The patch of the target that this binder covered was mostly helical, with a short loop running alongside, and it mixed greasy side chains with charged ones of both signs. The target was a PRD domain-containing protein from Oscillospiraceae, and the binder was a nanobody, a single antibody domain with three variable loops (CDRs). Everything here, structures and outcomes alike, was computed rather than measured, so experiments might tell a different story.

The target sequence: MDIMDRINLMKECSLVDDAAYADLVSIVKVFREDFRFDLTEENGGVMITHIGAAIKRLKAGEKVNPLDREVLSQAAEESVYPTAQKILDRIREKIARRLPSAEEEFLLVHICNTLETNPNGSN

The starting nanobody, our first parent sequence: EVQLVESGGGVVQPGGSLRLSCVASRITFPILALAWYRQTPGNQRDWLATISSRGIKLYADSVKGRFTVSRDNAKNTVYLQMNSLRPEDTALYYCRDIFSDYWGQGTLVTVSS

The two are predicted to dock like this:
């Protein structure tokens, strides 16, 4: 199953509405078109589900606690972190909703993990 | 939190059939999609099939026409019917809750003459 199969299942199971579905599709395009990174179920499935859940929490008025400062500091030391910040900035421009800063901290860590699972970038 | 338990594995001859079960328990959230994977030693887990709570079914090309996924919502159970089994189907079979990313412990299937 590919990343679009996951996004379609999320909509079918009512985890996301039409607007959130369009946002997730736009995020897949940001990775592919702007950063030449193909999201797959393996590298991107957890990240995509997290974004869908974050949008759902926002619409329900639910909040998350900020990410642990030590975890965020460790992520900032990763070689992919500057690229992950650029991707996050591009995602902010493309999606219809503003995620709270605490959600964006978690998303930034997920983007780092996605970039680090690229087979072309590791052994 | 959620527990997934696979069963129904065993030893079968080539051309035989088995039905695997995945029973979900300790459920605090609806399980919206379950998937079957298999793993051979030294390899990554391979996706085989997915079934959603609404009955949408997806299959890997390698198992289309031989494997069928089904669901009994009253029992919180997903099944994998495996027909026309081959020695290459010998593996540890796992179920996965796709959206919470929980895995079962696996059930062993051995296809040998």

Residues were numbered straight along each chain, not by an antibody scheme. On the target, the helices offered Asp5, Arg6, Leu9, Met10, Glu12, Cys13 and Glu41, and the loops added Met1 and Leu15. The binder's Phe99, in CDR3, packed against Leu9, Met10 and Leu15. Nearby, its Arg96 formed a salt bridge with Glu41, despite sitting close to the like-charged Arg6, and Ile98 lay against Met1 while its backbone hydrogen-bonded to Arg6. From CDR2, Leu58 covered Asp5 and Leu9, Ile56 leaned on Glu12, and Thr50 met Met1. Leu32 in CDR1 packed on Cys13 and Leu15, and the framework's Trp47 also reached Met1.

Each variant was compared with the parent sequence of the moment, and replaced it only if it was predicted to do better.

## Variant 1: I56R/F99M

Following I56R/F99M, the target was predicted to be bound worse than by the parent sequence, which was kept. In CDR2, Arg56 still packed on the target's Glu12, as Ile56 had. In CDR3, Met99 held on to Leu9 and Met10 but lost Leu15, and the binder's Leu32 lost Leu15 too. Methionine is greasy but has no aromatic ring, which may be part of the cost.

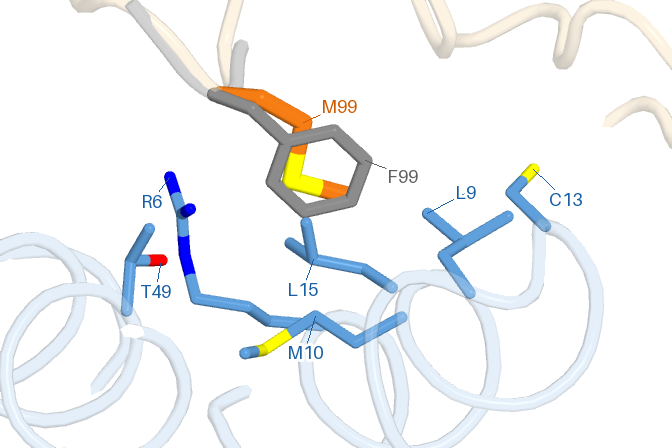
Close-up of F99M, with the old side chain in gray, the new one in orange, and the target's Leu9, Met10 and Leu15 among the residues in blue. Only one of the repeated predictions is pictured each time, with dashes for its possible hydrogen bonds; the text counts only contacts that most of the models share.

## Variant 2: R54D/L58E

When R54D/L58E was applied, contact with the target was predicted to weaken greatly, and the parent sequence stayed. Both mutations were in CDR2. Arg54 had only grazed Glu12 and Cys13, while Leu58 had packed on Asp5 and Leu9. The model gave no trustworthy placement for the variant, so new contacts could not be read. Two negative side chains facing a surface that held Asp5 and Glu12 probably did not help.

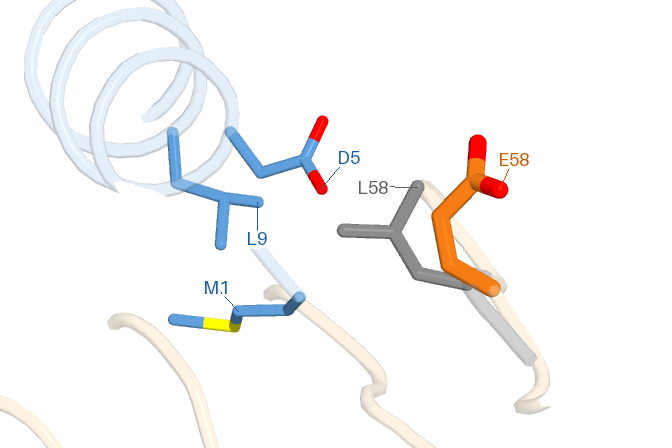
Close-up of L58E, laid onto the earlier design's pose, with the target's Met1, Asp5 and Leu9.

## Variant 3: T50N/L58M

If we introduced T50N/L58M, what the model led us to expect was much looser binding, so the parent sequence was unchanged. Thr50 had packed on the target's Met1, and Leu58 on Asp5 and Leu9. Again the predicted complex was too uncertain to show what replaced those contacts. Methionine is as greasy as leucine in broad terms, so the old contacts alone don't explain so large a drop.

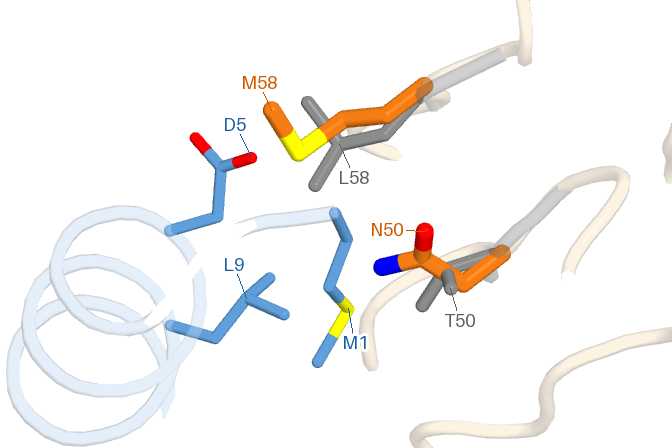
Close-up of L58M and T50N, laid onto the earlier design's pose, with the target's Met1, Asp5 and Leu9.

## Variant 4: I56N/F99I

If the binder was edited by I56N/F99I, it was expected to bind the target far less strongly, and the parent sequence remained. Ile56 had lain against Glu12, and Phe99 against Leu9, Met10 and Leu15. No reliable pose came back for the variant. Isoleucine kept the grease at position 99 but not the ring, a loss it shared with methionine in the first variant. The asparagine at 56 may have contributed as well.

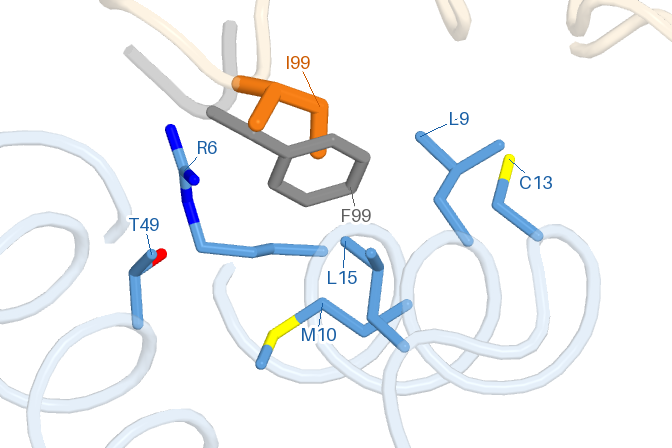
Close-up of F99I, with the target's Leu9, Met10 and Leu15 among the residues drawn.

## Variant 5: L34V/K57R

Following L34V/K57R, the target was predicted to be bound much worse than by the parent sequence, which carried on. Leu34, in CDR1, and Lys57, in CDR2, had made no steady contact with the target, and both replacements were conservative. The variant's complex could not be modelled with confidence. Nothing in the contacts accounts for the result.

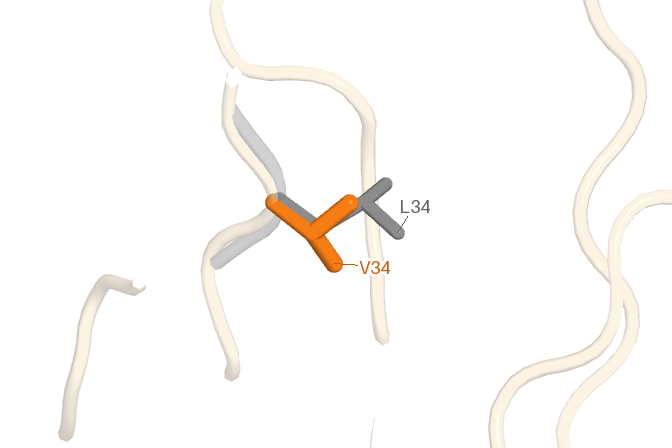
Close-up of L34V, laid onto the earlier design's pose, where no target residue is close enough to be drawn.

## Variant 6: L32R/F99L

When L32R/F99L was applied, contact with the target was expected to weaken greatly, leaving the parent sequence in place. Leu32 had packed on Cys13 and Leu15, and Phe99 had shared Leu15 while also covering Leu9 and Met10. The model could not place the variant dependably. A charged side chain in place of a greasy one, together with another lost ring at 99, is a reasonable suspicion, though the two effects can't be separated.

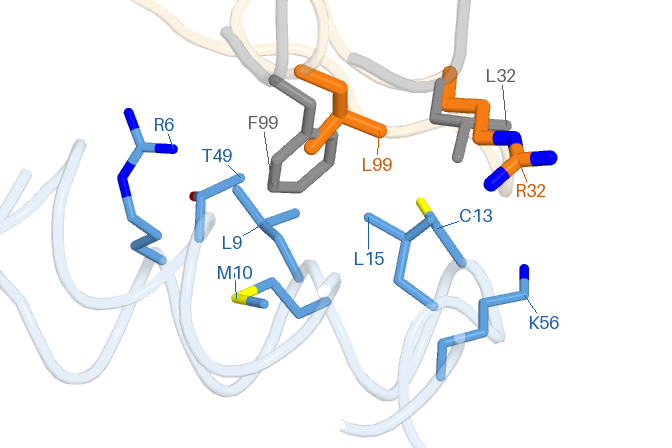
Close-up of F99L and L32R, laid onto the earlier design's pose, with the target's Leu9, Met10, Cys13 and Leu15 among the residues drawn.

## Variant 7: S53A/L58V

If we introduced S53A/L58V, what the model foresaw was much looser binding, and the parent sequence was retained. Ser53 had only brushed Cys13. Leu58 had been the real contact, packing on Asp5 and Leu9. With no dependable pose, the new contacts stayed unknown. Valine is greasy but smaller than leucine, so it may have filled the space by Leu9 less well.

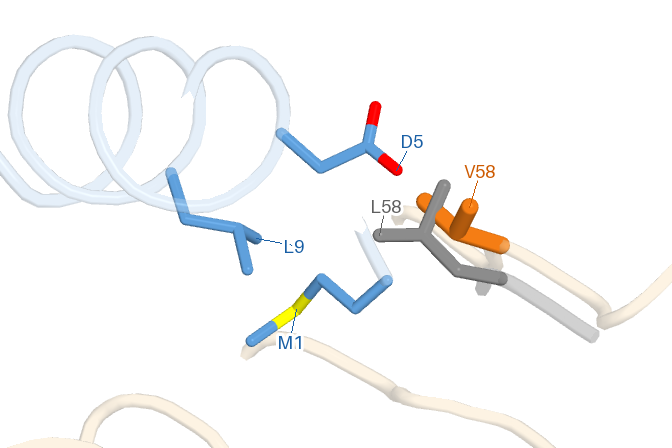
Close-up of L58V, with the target's Met1, Asp5 and Leu9.

## Variant 8: R54N/D101L

If the binder was edited by R54N/D101L, it was predicted to bind the target far less strongly, so the parent sequence held. Arg54 had touched Glu12 and Cys13 lightly, and Asp101, in CDR3, had touched Val46 lightly. The variant's pose was too uncertain to interpret. Asparagine gave up the positive charge near Glu12, which may have mattered. A leucine near Val46 sounds harmless, so the contacts give no clear account of D101L.

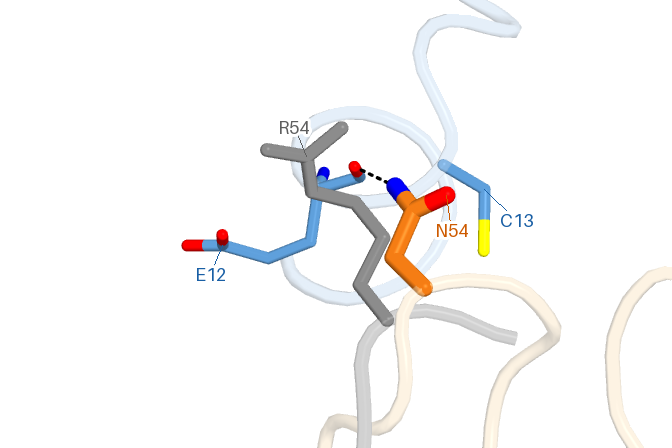
Close-up of R54N, with the target's Glu12 and Cys13.

## Variant 9: I56V/I98L

Following I56V/I98L, the target was predicted to be bound better than by the parent sequence, and this variant became the new parent. Val56 still packed on Glu12 and now reached Leu9 as well. Leu98 kept what Ile98 had: packing on Met1 and a backbone hydrogen bond to Arg6. Thr50 lost its packing on Met1. Both mutations swapped one greasy side chain for another, and the added contact with Leu9 may have helped, but the pair was never split.

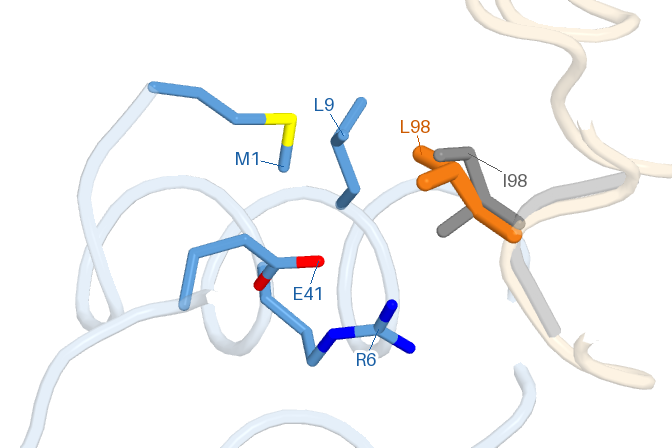
Close-up of I98L, with the target's Met1, Arg6, Leu9 and Glu41.

## Variant 10: S52D/S53A

When S52D/S53A was applied, contact with the target was predicted to weaken greatly, and the new parent sequence stood. These CDR2 serines had made only light contact, Ser52 with Leu9 and Cys13, Ser53 with Cys13 alone. The variant yielded no pose worth reading. Asp52 would have brought a negative charge into the neighborhood of Glu12, a likely source of repulsion.

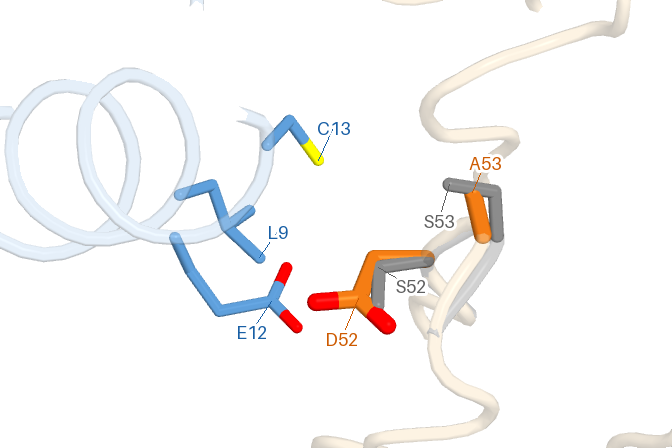
Close-up of S52D and S53A, laid onto the earlier design's pose, with the target's Leu9, Glu12 and Cys13.

## Variant 11: S53G/R54K

If we introduced S53G/R54K, what the model suggested we would see was looser binding, so the parent sequence stayed. In this parent, Arg54's side chain hydrogen-bonded to the backbone of Glu12 and to Ser14, and packed on Glu12. Lys54 kept everything except the bond to Ser14. Gly53 lost the faint touch on Cys13, and Leu58 lost its packing on Leu9. Lysine has the same charge but fewer hydrogen-bonding groups, which fits the missing bond.

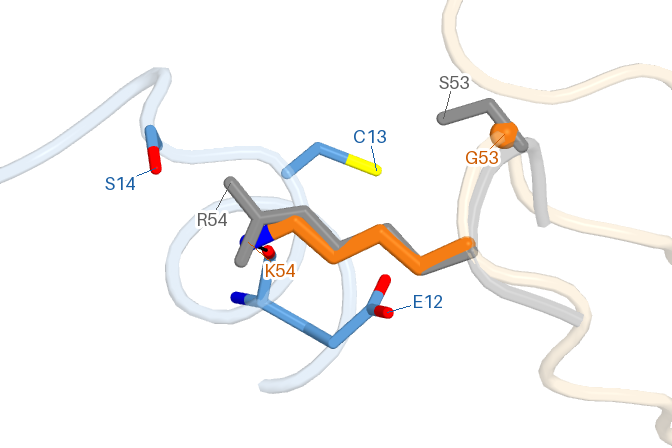
Close-up of R54K and S53G, with the target's Glu12, Cys13 and Ser14.

## Variant 12: R96A/F99L

If the binder was edited by R96A/F99L, it was expected to bind the target far less strongly, and the parent sequence was kept. Arg96 had held the salt bridge to Glu41, and Phe99 had packed on Leu9, Met10, Cys13 and Leu15. The variant's placement was not reliable. Alanine cannot form a salt bridge, and leucine has no ring, so either loss, or both, may lie behind the drop.

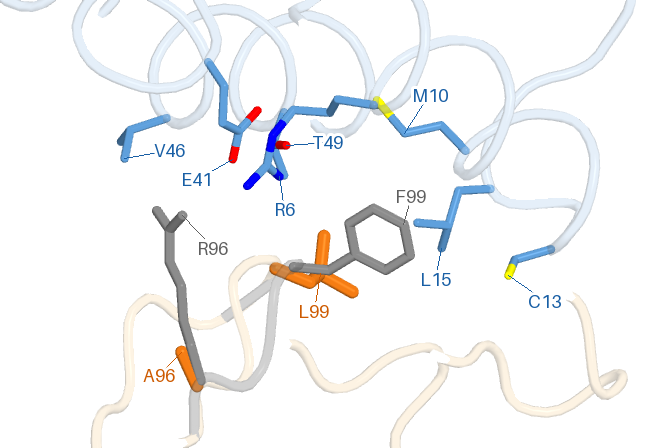
Close-up of F99L and R96A, laid onto the earlier design's pose, with the target's Met10, Cys13, Leu15 and Glu41 among the residues drawn.

## Variant 13: V56H/L58R

Following V56H/L58R, the target was predicted to be bound much worse than by the parent sequence, which went on unchanged. Val56 had packed on Leu9 and Glu12, and Leu58 on Asp5 and Leu9. No settled pose emerged. Arginine might have been expected to suit Asp5, yet it fared no better than glutamate had in its own pairing. Losing the greasy cover over Leu9 is one reading that fits both.

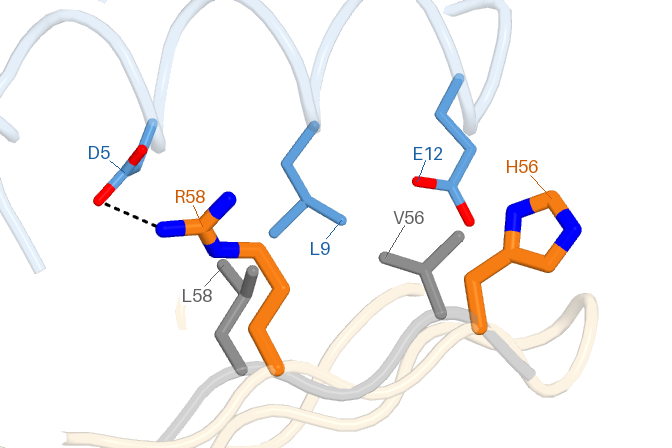
Close-up of V56H and L58R, with the target's Asp5, Leu9 and Glu12.

## Variant 14: T50I/R96S

When T50I/R96S was applied, contact with the target was expected to weaken greatly, so the parent sequence remained. Here the contacts could be read. Ile50 packed on Met1 and Leu9, which Thr50 had only skimmed. Ser96, though, made no steady contact, and the salt bridge to Glu41 was gone. The extra grease evidently did not make up for the whole change, and the lost charge pair is the likelier cause.

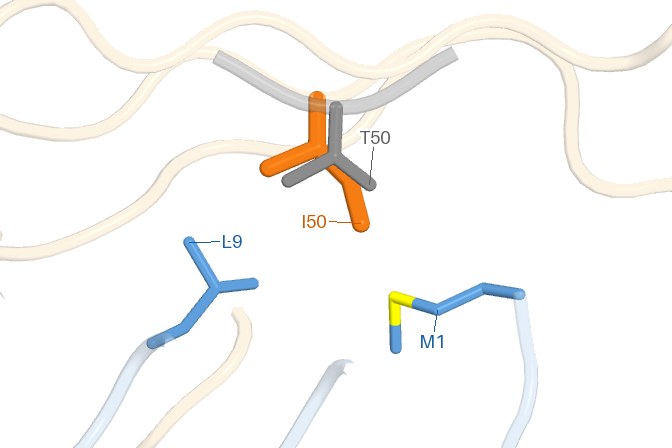
Close-up of T50I, with the target's Met1 and Leu9.

## Variant 15: S53L/S100R

If we introduced S53L/S100R, what the model pointed to was tighter binding, and this variant became the parent sequence. Leu53, in CDR2, gave up the slight touch on Cys13 and made no steady contact. Arg100, in CDR3, made none either, just like Ser100 before it. The contacts therefore don't explain the gain, and the two mutations were not tested apart.

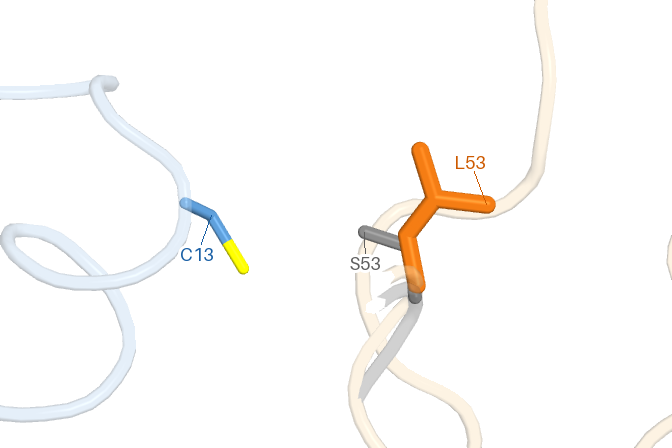
Close-up of S53L, with the target's Cys13.

## Variant 16: S52D/L98Y

If the binder was edited by S52D/L98Y, it was predicted to bind the target far less strongly, leaving the parent sequence in force. Ser52 had by now formed a hydrogen bond with Glu12, while Leu98 packed on Met1 and Arg6 and kept its backbone bond to Arg6. The variant's pose could not be trusted. Aspartate would have set a negative charge against Glu12. Tyrosine is also bulkier than leucine and may have fitted poorly.

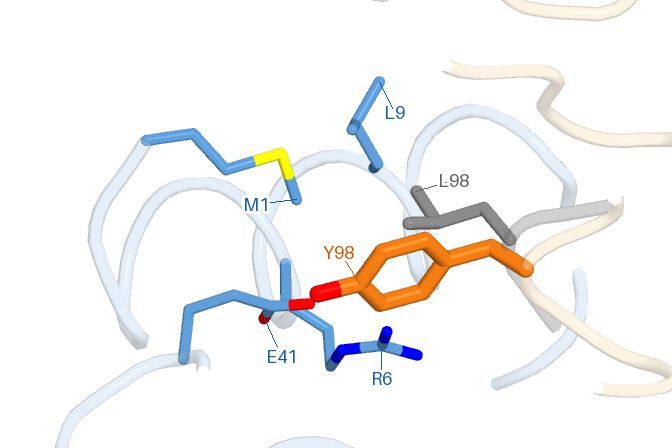
Close-up of L98Y, laid onto the earlier design's pose, with the target's Met1, Arg6, Leu9 and Glu41.

## Variant 17: I31V/S52T

Following I31V/S52T, the target was predicted to be bound about as well as by the parent sequence, which was kept. Ile31, in CDR1, had no steady contact, and neither did Val31. Thr52 traded Ser52's hydrogen bond to Glu12 for packing on Glu12 and Cys13, while Arg54 lost its packing on Glu12. These gains and losses may simply have balanced.

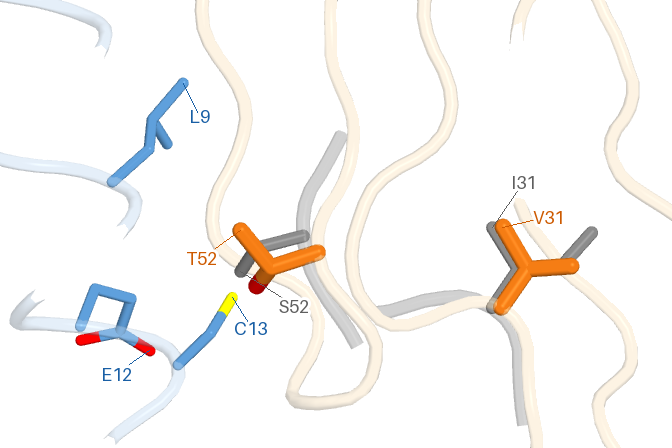
Close-up of S52T and I31V, with the target's Leu9, Glu12 and Cys13.

## Variant 18: R54L/V56N

When R54L/V56N was applied, contact with the target was predicted to weaken greatly, and the parent sequence stood. Leu54 still packed on Glu12 but lost the hydrogen bonds to Glu12's backbone and to Ser14. Asn56 kept its packing on Glu12 and gained a hydrogen bond there. Leu58 lost its packing on Leu9. The new bond did not offset the rest, and a leucine side chain cannot replace arginine's hydrogen bonds.

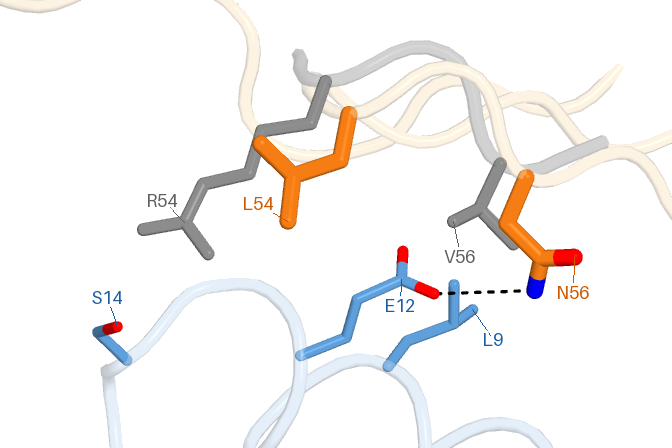
Close-up of V56N and R54L, with the target's Leu9, Glu12 and Ser14.

## Where it ended

The best design overall was the S53L/S100R variant, which also carried I56V and I98L. It was predicted to bind far better than the starting nanobody, with a confidently modelled interface.

The final sequence: EVQLVESGGGVVQPGGSLRLSCVASRITFPILALAWYRQTPGNQRDWLATISLRGVKLYADSVKGRFTVSRDNAKNTVYLQMNSLRPEDTALYYCRDLFRDYWGQGTLVTVSS

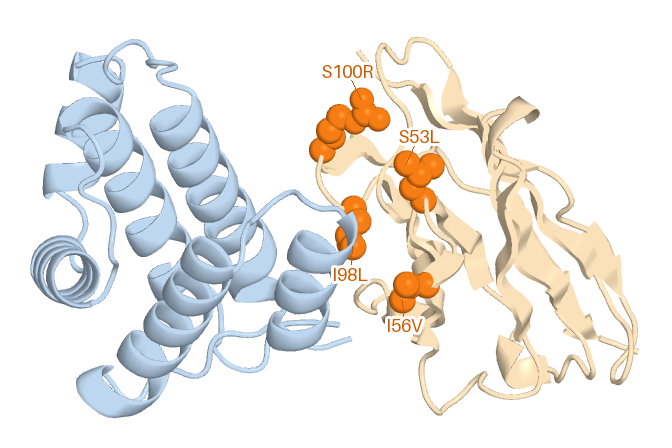
The whole final complex, with the target in pale blue, the binder in pale orange, and the side chains that differ from the start as orange spheres.

So what did this target want from a binder? The predictions favored an aromatic side chain at 99, against Leu9, Met10, Cys13 and Leu15: methionine, isoleucine and leucine all came with losses. They favored arginine at 96, facing Glu41, and at 54, where it bonded to Glu12's backbone and Ser14. Even lysine at 54 came with a weaker prediction. They favored leucine at 58, over Asp5 and Leu9, since every replacement there, greasy or charged, accompanied a large drop. A greasy residue at 32, by Cys13 and Leu15, also looked sensible, on the evidence of a single pairing.

At 56 and 98, valine and leucine arrived together in an improvement, while polar or charged residues at 56, and tyrosine at 98, appeared only in variants that did worse. At 52, a small uncharged side chain seemed to serve. Aspartate there, close to Glu12, was best avoided, as was adding negative charge elsewhere in CDR2.

Mutations came in pairs throughout, so these lessons belong to positions only tentatively. The benefit of S53L/S100R and the harm of L34V/K57R remind us that visible contacts don't tell the whole story.